The target is UPF0637 protein K1I37_04595.

Target sequence: MFTGFQEEDFQVFSVPGLDARMAAIKQHVRPKLEALGQHFTAFLAPRLGEEVYAHVAKHARRTVNPPNDTWVAFSTNARGYKQHPHFQIGLWQTHVFVTFGYIYESPRKGNFGERLARSADQVHAQIADDFIYVTDHTNPASIPASEVAVGDIVRLGERLQTVKKAELLVGKRWERDTIVQMSGEQFMTAAEAVMAQLVPLYRL

Starting antibody, heavy and light chains, each numbered sequentially from its first residue: VH: QVQLLQSGAELVRPGSSVKISCKASGYTFTKYAMHWVKQRPGQGLEWIGQIDPYRGNIHYNGNFRDKATLTADKSSSTAYMHLSSLTSEDSAVYFCARNGDLSDYLAYWGQGTLVTVSA VL: DIQMTQSPASLSVSVGETVTITCRASENLDDVLIWYQQKQGKSPQLLVYAADKLADGVPSRFSGSGSGTQYSLKINSLQSEDFGSYYCQHLYFARSTFGAGTKLEIK

Structure prediction before any mutation:
């Protein structure tokens, strides 16, 4: 029952103040993330060979600053996702993203980095040019995969092993103007294709 | 052991074109992007762009999108830069360069190719 | 695009003096900042990477410092072989900008 992302879903991030923005997110965006959570939990489980849990961002620990993004995350851990490899579907005011990776909190990011560096040729061949790399999940900026050579992927893997705050997410983004032209079904089909293409990274 | 050997100096007329080569040896050519850098006489370094030899993806400095065309030949481990519609502003030394293995810097540089555009 | 302002454009100094060259960026570089030395008629050579890490074989009289948008290269007790041109660069994947350069001349 995902109905697509529309202009008002992005306009929530223009609402000033924590309480007002959270009310707007809860009204417009959170139900959509919950619907995506139910759908993509069922999509990922057979492809990962494990039970998958959805984690919709609640932003419950914020007391002052309103959030600038919101998301649903998917991992094989029922209690949380940040310390584990995870997929995400989320949005900033400017775009929607679908990613897989490890953030800096994961104790296993170094092991992933080592495998990434060893498999850099394979990853480079697998990740399409219109995908993105994200090295800071708190920043809306991303690196187009078309800008990334094999040696760059080796370096990203080495950073995951040696730099405490290093992280890496890989996926695709759709600009706001593009995504609001897509039906819910068109988006879900596209997001399924992206997640399926990211499963080899999960298994790396 | 990594070496980047560029083609020799070119003396060309305005309005013509030139193709500069950069032959790589001592590493797997398709694993690293090749960068190109311009330096006019008595002036600084200016990044032109890069090519990923594996897939042929190219990114240009916007000032060079209509001036330079980057290509790579995997079988000869050679990168090329074609400069079109030459003017006196294109008179410069042109370098090819490759990243270091594990860092964000240009570690290996060609010897440079002097292009002189003269009537 | 990131803009890089390198200063001074030139210096005339004597052997034994201490020199500081600065590079200011239009946005935070997260320490992804490189310094090169270029001798007349030669290709650039790496001096400093990651803002403050000395490349192998570079004399300890060279040092890099800075963070955010402000970076410096310092040369203590200048030697005759240190005259030439110096460039800062930000290089991050297919994103690259050089500073305009600093020419270091003997007085």
């Amino acid at each position: 029952m995902f109905t697509g992302f529309q202009e008002e879903d992005f306009q929530v991030f223009s609402v000033p103040g924590l309480d007002a923005r959270m009310a707007a997110i809860k009204q417009h965006v959170r139900p959509k993330l919950e619907a995506l959570g139910q759908h993509f939990t069922a999509f990922l489980a057979p492809r990962l060979g494990e039970e998958v849990y959805a984690h919709v961002a609640k932003h419950a620990r914020r007391t002052v600053n309103p959030p600038n993004d919101t998301w649903v995350a998917f991992s094989t851990n029922a209690r949380g996702y940040k310390q584990h490899p995870h997929f995400q579907i989320g949005l900033w005011q400017t775009h929607v993203f679908v990613t897989f990776g490890y953030i800096y909190e994961s104790p296993r990011k170094g092991n992933f980095g080592e495998r990434l560096a060893r498999s850099a040729d394979q990853v480079h061949a697998q990740i399409a040019d219109d995908f993105i790399y994200v090295t800071d999940h708190t920043n809306p900026a991303s690196i187009p995969a078309s800008e990334v050579a094999v040696g760059d992927i080796v370096r990203l893997g080495e950073r995951l092993q040696t730099v405490k705050k290093a992280e890496l997410l890989v996926g695709k983004r759709w600009e706001r103007d593009t995504i609001v032209q897509m039906s819910g079904e068109q988006f879900m089909t596209a997001a399924e294709a992206v997640m399926a293409q990211l499963v080899p990274l999960y298994r790396l | 052991q990594v070496q980047l050997l560029q083609s020799g100096a070119e003396l060309v007329r305005p309005g013509s074109s030139v193709k500069i080569s950069c032959k790589a040896s001592g590493y797997t050519f398709t694993k690293y992007a090749m960068h190109w850098v311009k330096q006019r006489p008595g002036q600084g370094l200016e990044w032109i762009g890069q090519i990923d030899p594996y897939r042929g993806n190219i990114h240009y400095n916007g000032n060079f999108r209509d001036k330079a065309t980057l290509t790579a030949d995997k079988s000869s481990s050679t990168a090329y830069m074609h400069l079109s519609s030459l003017t006196s502003e294109d008179s410069a030394v042109y370098f090819c360069a490759r990243n270091g293995d594990l860092s964000d810097y240009l570690a290996y540089w060609g010897q440079g190719t002097l292009v002189t555009v003269s009537a | 695009d990131i803009q890089m302002t390198q200063s001074p454009a030139s210096l005339s100094v004597s052997v034994g003096e201490t020199v500081t060259i600065t590079c200011r960026a239009s946005e935070n570089l997260d320490d992804v900042l490189i310094w090169y030395q270029q001798k007349q008629g030669k290709s650039p050579q790496l001096l400093v990477y990651a803002a403050d890490k000395l490349a192998d074989g570079v004399p300890s009289r060279f040092s890099g410092s800075g963070s955010g948008t402000q970076y410096s290269l310092k040369i203590n007790s200048l030697q005759s072989e240190d005259f030439g041109s110096y460039y800062c660069q930000h290089l991050y994947f297919a994103r690259s900008t050089f500073g305009a350069g600093t020419k270091l001349e003997i007085k």

Every structure and every binding outcome here is computed rather than measured, and any of them could be wrong.

## Candidate 1: heavy Leu102

The first candidate carries one substitution, heavy leucine 102 to threonine, in CDR-H3. Its predicted affinity is about the same as the template's, so the template stays as it is. In the template, Leu102 only grazes the target's Arg155 and Glu158. Thr102 rests against Glu158 instead. One light contact replaces another, which probably explains why so little changes.

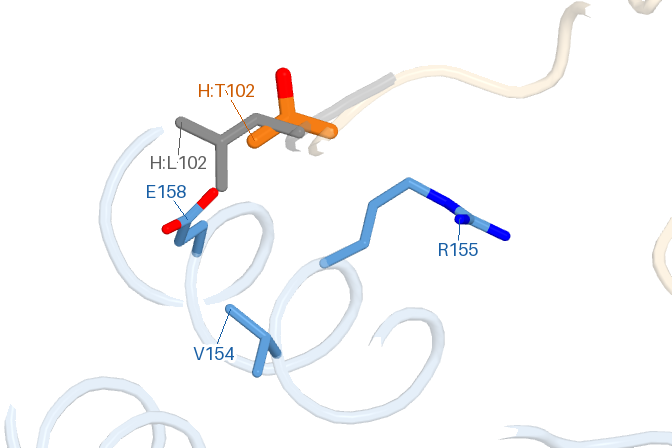
Heavy leucine 102 to threonine, with the old side chain in gray, the new one in orange and the target's Val154, Arg155 and Glu158 in blue. Only one of the repeated predictions is pictured each time, with dashes for its possible hydrogen bonds; only those that persist from model to model count as bonds in the text.

## Candidate 2: heavy Thr30 and light Phe93

Here we make two substitutions: heavy threonine 30 to phenylalanine in CDR-H1, and light phenylalanine 93 to serine in CDR-L3. This candidate is predicted to bind far more weakly, and neither change is kept. Thr30 has only a glancing contact with the target's Val150. Phe93 does more, sitting against Ile143, Val148 and Asp152. The model finds no reliable placement for the new interface. Serine is small and polar, so it probably cannot fill the space beside Ile143 and Val148, but the pair is not separated here.

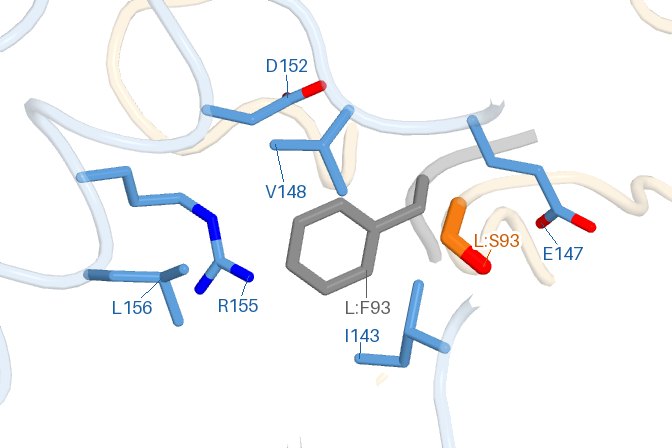
Light phenylalanine 93 to serine, laid onto the earlier pose, with target residues Ile143, Glu147, Val148, Asp152, Arg155 and Leu156.

## Candidate 3: heavy Lys31, heavy Asp52 and light Phe93

Three substitutions come together: heavy lysine 31 to histidine in CDR-H1, heavy aspartate 52 to tyrosine in CDR-H2, and light phenylalanine 93 to valine. The predicted effect is strongly negative, and the template stands. Lys31 forms a salt bridge with the target's Asp121 and lies against Val150, while its backbone hydrogen-bonds to the backbone of Gly151. Asp52 hydrogen-bonds to His124 and touches Ala149. With the variant's pose unsettled, we cannot say which contacts survive. Valine stays nonpolar but is smaller than phenylalanine, so lost bulk may contribute, as may the loss of Asp52's charge.

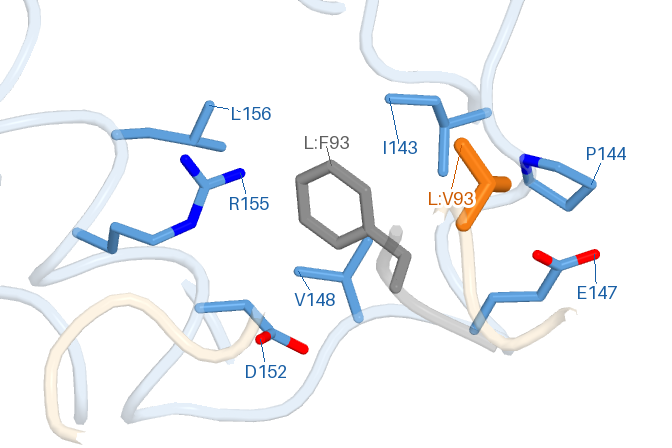
Light phenylalanine 93 to valine, laid onto the earlier pose, with target residues Ile143, Pro144, Glu147, Val148, Asp152, Arg155 and Leu156.

## Candidate 4: heavy Tyr32, heavy Asp104 and light Phe93

The next candidate combines heavy tyrosine 32 to phenylalanine in CDR-H1, heavy aspartate 104 to alanine in CDR-H3, and light phenylalanine 93 to aspartate. By the score it is far inferior, and nothing carries forward. Tyr32 packs against the target's Gly151, and Asp104 makes a salt bridge with Arg155, which alanine cannot make. Aspartate at light 93 would bring a negative charge to a spot lined by Ile143, Val148 and the acidic Asp152. Either loss could hurt; the combination does not tell us which matters more.

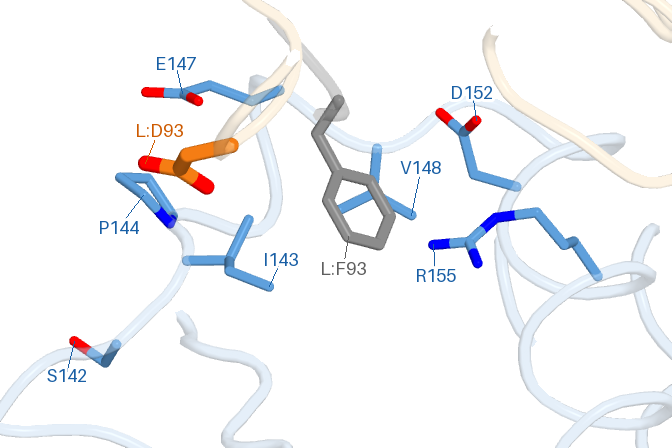
Light phenylalanine 93 to aspartate, laid onto the earlier pose, with target residues Ser142, Ile143, Pro144, Glu147, Val148, Asp152 and Arg155.

## Candidate 5: light Phe93

Now light position 93 changes alone, phenylalanine to tryptophan. Even so, predicted affinity decreases greatly, and the template keeps its phenylalanine. Because this is a single substitution, the predicted loss belongs to it. Tryptophan is also aromatic and largely nonpolar, so its larger size is the likely problem next to Ile143, Val148 and Asp152. The model gives no dependable pose to confirm that.

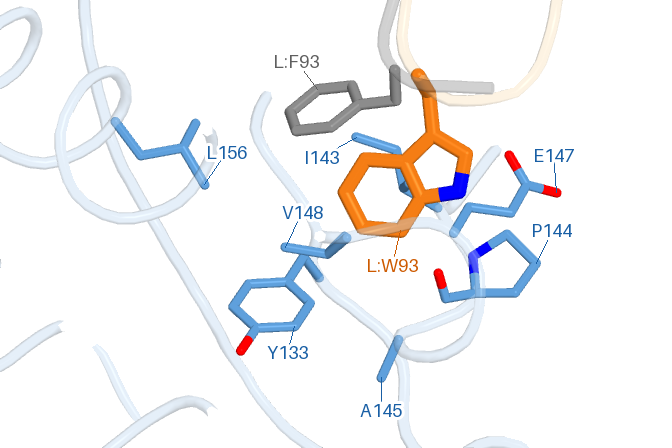
Light phenylalanine 93 to tryptophan, laid onto the earlier pose, with target residues Tyr133, Ile143, Pro144, Ala145, Glu147, Val148 and Leu156.

## Candidate 6: heavy Arg55 and heavy Asp104

This candidate pairs heavy arginine 55 to tyrosine, in CDR-H2, with heavy aspartate 104 to glutamate. It is predicted to bind much worse, and we return to the template. Arg55 is busy: its side chain hydrogen-bonds to the backbone of the target's His124 and Ile127, and it forms a salt bridge with Asp129. Tyrosine has no positive charge to offer that aspartate. Glutamate at 104 keeps the negative charge facing Arg155 but is longer. The missing charge at 55 is the plainer suspect, though the two changes are never separated.

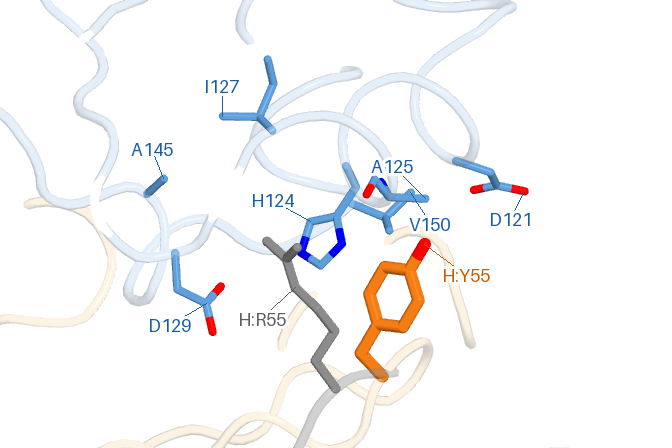
Heavy arginine 55 to tyrosine, with target residues Asp121, His124, Ala125, Ile127, Asp129, Ala145 and Val150.

## Candidate 7: heavy Tyr32

Heavy tyrosine 32 to phenylalanine returns, this time by itself. The candidate is predicted to bind better, and Phe32 joins the template. Both the old and the new ring pack against the target's Gly151, so the listed contact does not change. The substitution removes only a hydroxyl group, and a less polar ring may suit this spot slightly better. The result also suggests that Phe32 was not what sank candidate 4.

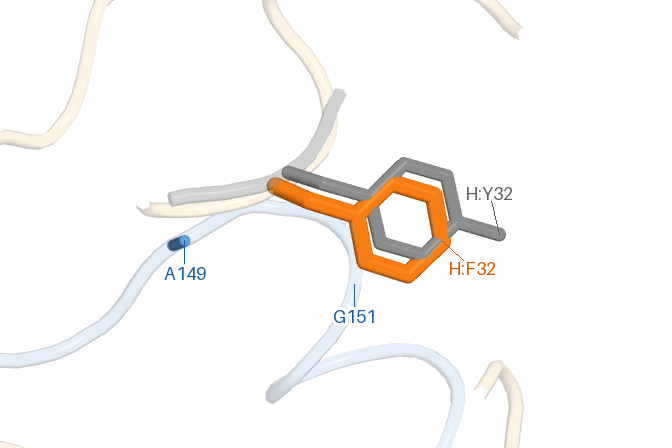
Heavy tyrosine 32 to phenylalanine, with target residues Ala149 and Gly151.

## Candidate 8: heavy Ser103 and light Arg95

On the updated template, we change heavy serine 103 to aspartate in CDR-H3 and light arginine 95 to histidine in CDR-L3. The predicted effect is negative, and large; both substitutions are dropped. Position 103 hardly meets the target's Arg155 before or after. Arg95 forms a salt bridge with Glu147, whereas His95 keeps only a hydrogen bond to it. Weaker charge pairing there is a reasonable guess, but the contacts alone do not account for so large a drop.

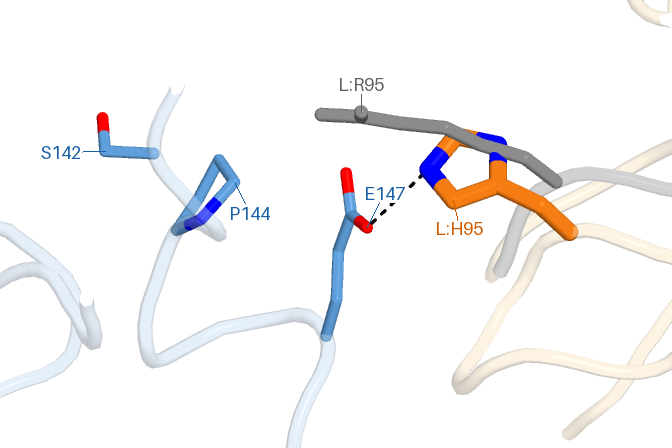
Light arginine 95 to histidine, with target residues Ser142, Pro144 and Glu147.

## Candidate 9: heavy His59 and light Arg95

Two substitutions again: heavy histidine 59 to glutamate in CDR-H2, and light arginine 95 to tyrosine. Predicted affinity falls steeply, so the template is unchanged. Both residues meet the target's Glu147, His59 by packing on it and on Ser146, Arg95 through its salt bridge. The candidate puts a negative charge near that glutamate and takes a positive one away. Charge is therefore the likely trouble, although the pose is too uncertain to show how the two changes share the blame.

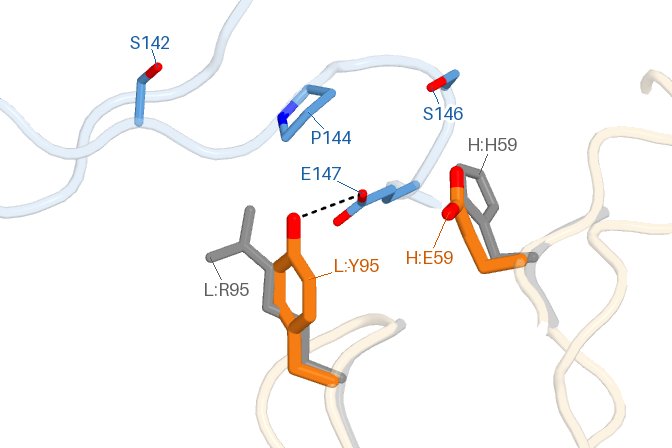
Heavy histidine 59 to glutamate and light arginine 95 to tyrosine, with target residues Ser142, Pro144, Ser146 and Glu147.

## Candidate 10: heavy Tyr54, heavy Asn57 and light Phe93

This one brings heavy tyrosine 54 to glutamine and heavy asparagine 57 to aspartate, both in CDR-H2, together with light phenylalanine 93 to alanine. It is far inferior by the score, and the template holds. Tyr54 packs on the target's His124. Asn57 hydrogen-bonds to Asp129 and packs on Ser146, so aspartate there would set like charges near each other. Alanine at 93 gives up most of a side chain that now touches Leu156 as well as Ile143, Val148 and Asp152. Any of these might contribute.

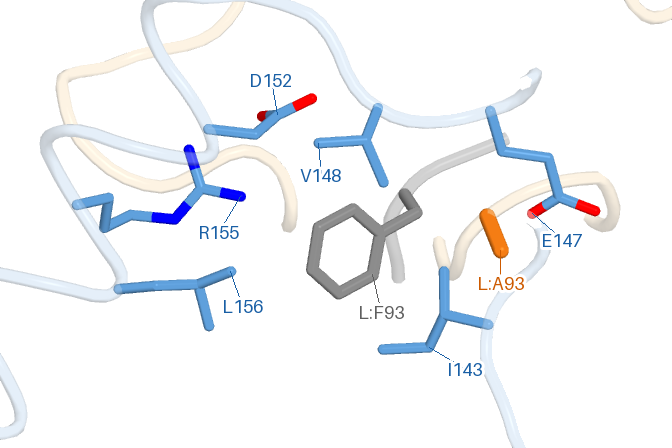
Light phenylalanine 93 to alanine, laid onto the earlier pose, with target residues Ile143, Glu147, Val148, Asp152, Arg155 and Leu156.

## Candidate 11: heavy Tyr54, Arg55 and Ser103

Three heavy-chain substitutions arrive together: tyrosine 54 to glutamine, arginine 55 to lysine, and serine 103 to asparagine. This candidate is predicted to bind more tightly, and all three enter the template. Gln54 still packs on the target's His124. Lys55 keeps the salt bridge with Asp129 and the hydrogen bonds to the backbone of His124 and Ile127, though it no longer packs on Asp129. Asn103 remains at the fringe of Arg155. Preserving the positive charge at 55 probably helps the group hold, but the contacts do not show where the gain comes from.

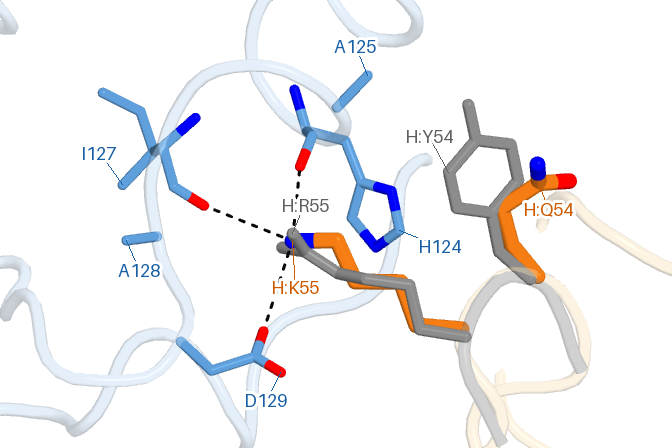
Heavy arginine 55 to lysine and heavy tyrosine 54 to glutamine, with target residues His124, Ala125, Ile127, Ala128 and Asp129.

## Candidate 12: heavy Leu102, heavy Asp104 and light Phe93

Here heavy leucine 102 becomes isoleucine, heavy aspartate 104 becomes serine, and light phenylalanine 93 becomes glycine. The candidate is predicted to bind far worse, and the template is retained. Leu102 now packs on the target's Glu158, and isoleucine is a close relative. The other two changes are more drastic: serine lacks the charge that pairs with Arg155, and glycine has no side chain to set against Ile143 and Val148. Those are the likelier causes, still entangled.

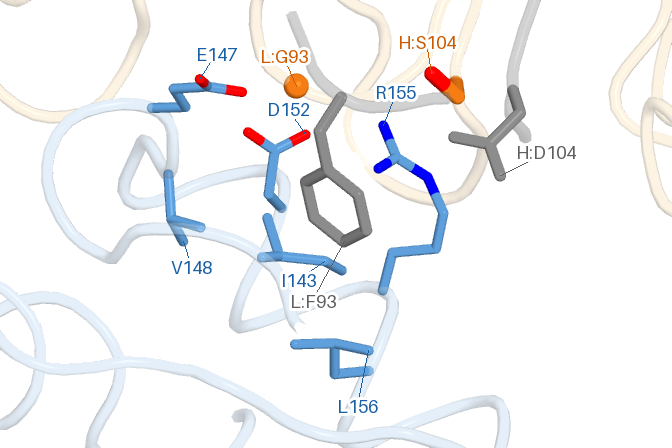
Light phenylalanine 93 to glycine and heavy aspartate 104 to serine, with target residues Ile143, Glu147, Val148, Asp152, Arg155 and Leu156.

## Candidate 13: heavy Asp52, heavy Asn57 and light Phe93

We now test heavy aspartate 52 to proline, heavy asparagine 57 to valine, and light phenylalanine 93 to leucine. Predicted affinity decreases sharply, and none of the three is adopted. Proline and valine cannot replace the side-chain hydrogen bonds that Asp52 makes to the target's His124 and Asn57 makes to Asp129. Leucine is nonpolar and fairly large, but not aromatic. Lost polar contacts are a fair inference, with light 93 a possible partner in the failure.

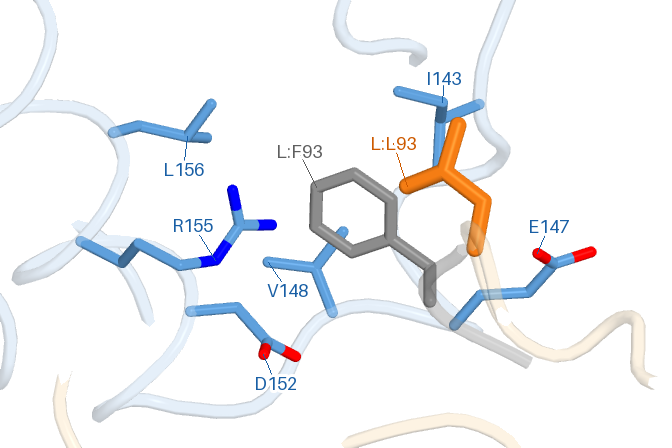
Light phenylalanine 93 to leucine, laid onto the earlier pose, with target residues Ile143, Glu147, Val148, Asp152, Arg155 and Leu156.

## Candidate 14: light Arg95

A single substitution follows, light arginine 95 to proline. It is predicted to bind much more weakly, and Arg95 stays. With nothing else altered, the predicted loss is due to this position. Proline has no charge with which to answer the target's Glu147, and losing that salt bridge is the simplest explanation.

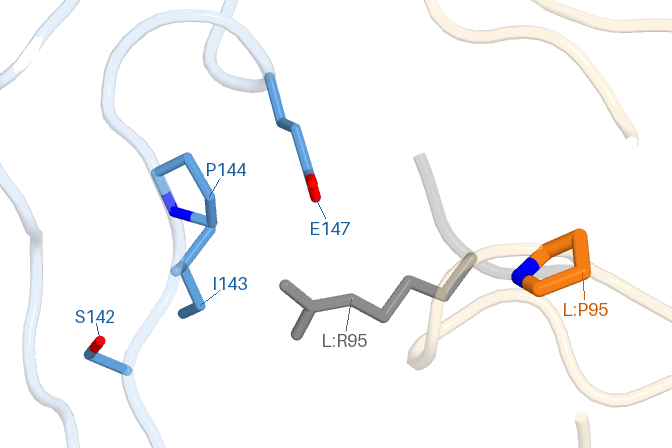
Light arginine 95 to proline, laid onto the earlier pose, with target residues Ser142, Ile143, Pro144 and Glu147.

## Candidate 15: heavy Asn57 and heavy Asp101

This candidate joins heavy asparagine 57 to leucine with heavy aspartate 101 to tyrosine, in CDR-H3. The predicted effect is strongly negative, and the template does not move. Leu57 still packs on the target's Asp129 and Ser146, but the hydrogen bond to Asp129 is gone. Tyr101 trades a faint touch on Gly151 for packing on Val154. A nonpolar side chain facing Asp129 probably costs something; the new contact at 101 evidently does not make up for the total loss.

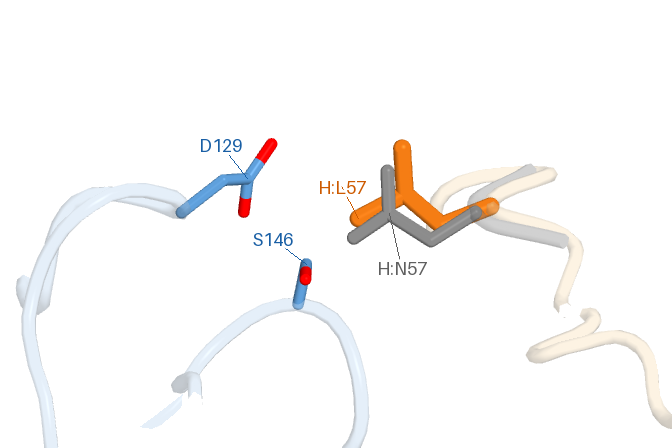
Heavy asparagine 57 to leucine, with target residues Asp129 and Ser146.

## Candidate 16: heavy Ile58 and heavy Asn99

Next come heavy isoleucine 58 to threonine in CDR-H2 and heavy asparagine 99 to phenylalanine in CDR-H3. The candidate is superior by the score, and both substitutions pass into the template. Position 58 has no lasting target contact in either form. Asn99 has none either, but Phe99 packs on the target's Arg155, and light Tyr92 now packs on Thr135. An aromatic ring against a positively charged arginine is often favorable, so Phe99 may be the helpful part, though the pair is not tested separately.

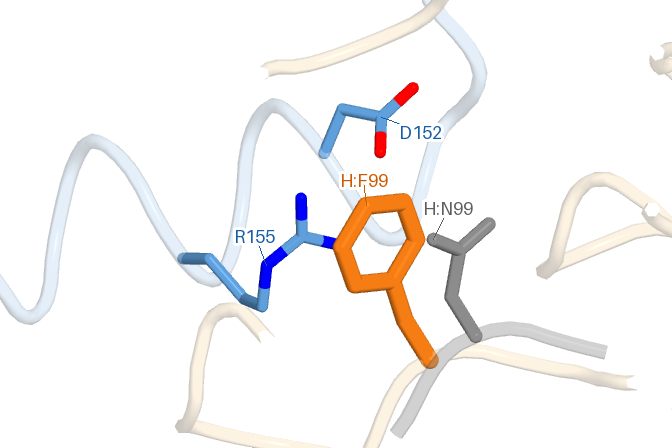
Heavy asparagine 99 to phenylalanine, with target residues Asp152 and Arg155.

## Candidate 17: heavy Ala33, Lys55 and Leu102

Three heavy-chain substitutions make up this candidate: alanine 33 to tryptophan in CDR-H1, lysine 55 to isoleucine, and leucine 102 to tyrosine. It is predicted to bind far worse, and the template remains. Ala33 lies at the edge of the target's Ala149, where tryptophan is much bulkier. Isoleucine cannot keep Lys55's salt bridge with Asp129. Bulk at 33 and lost charge at 55 are both plausible causes, and the uncertain pose does not choose between them.

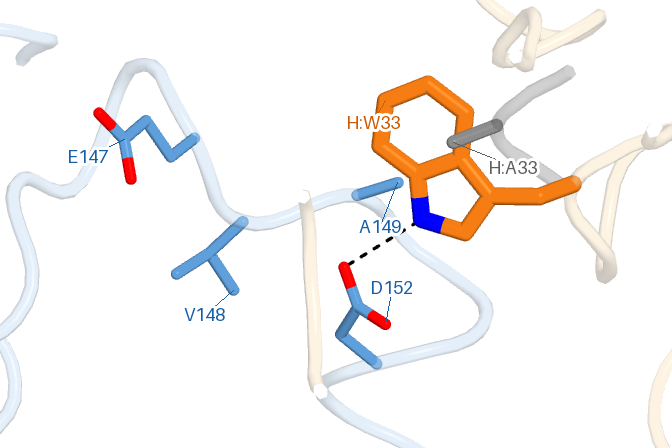
Heavy alanine 33 to tryptophan, with target residues Glu147, Val148, Ala149 and Asp152.

## What this target wants from a binder

The best design overall is candidate 16, predicted to bind far more tightly than the starting antibody. It carries heavy Phe32, Gln54, Lys55, Thr58, Phe99 and Asn103.

Final sequence: VH: QVQLLQSGAELVRPGSSVKISCKASGYTFTKFAMHWVKQRPGQGLEWIGQIDPQKGNTHYNGNFRDKATLTADKSSSTAYMHLSSLTSEDSAVYFCARFGDLNDYLAYWGQGTLVTVSA VL: DIQMTQSPASLSVSVGETVTITCRASENLDDVLIWYQQKQGKSPQLLVYAADKLADGVPSRFSGSGSGTQYSLKINSLQSEDFGSYYCQHLYFARSTFGAGTKLEIK

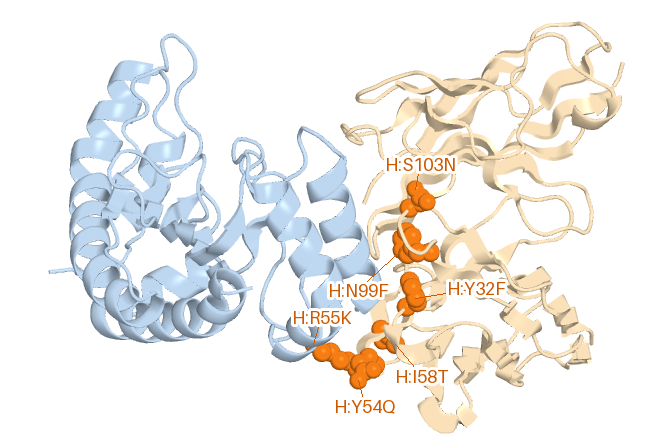
The whole final complex, with the target in pale blue, the binder in pale orange and the side chains that differ from the start as orange spheres.

The predictions favor phenylalanine at light 93, against Ile143, Val148, Asp152 and Leu156. Tryptophan fails there alone, and every smaller or charged replacement appears only in failing combinations. They also favor arginine at light 95, facing Glu147: proline fails alone, while histidine and tyrosine fail in company.

In the heavy chain, position 55 seems to want a positive charge for Asp129; arginine and lysine both serve. Keeping Asp104 opposite Arg155 is prudent, since alanine, serine and even glutamate appear only in losing groups. The same caution covers Lys31 opposite Asp121, and the hydrogen-bonding Asp52 and Asn57. At 59, avoid adding a negative charge near Glu147.

Other positions look more forgiving. Phenylalanine at 32 is favored on its own, glutamine at 54 is at least compatible with a better design, and threonine at 102 changes little. An aromatic residue at 99 looks promising beside Arg155, though its benefit is not isolated. Broadly, the predictions favor matching the target's charges and keeping the light-chain phenylalanine exactly as it is.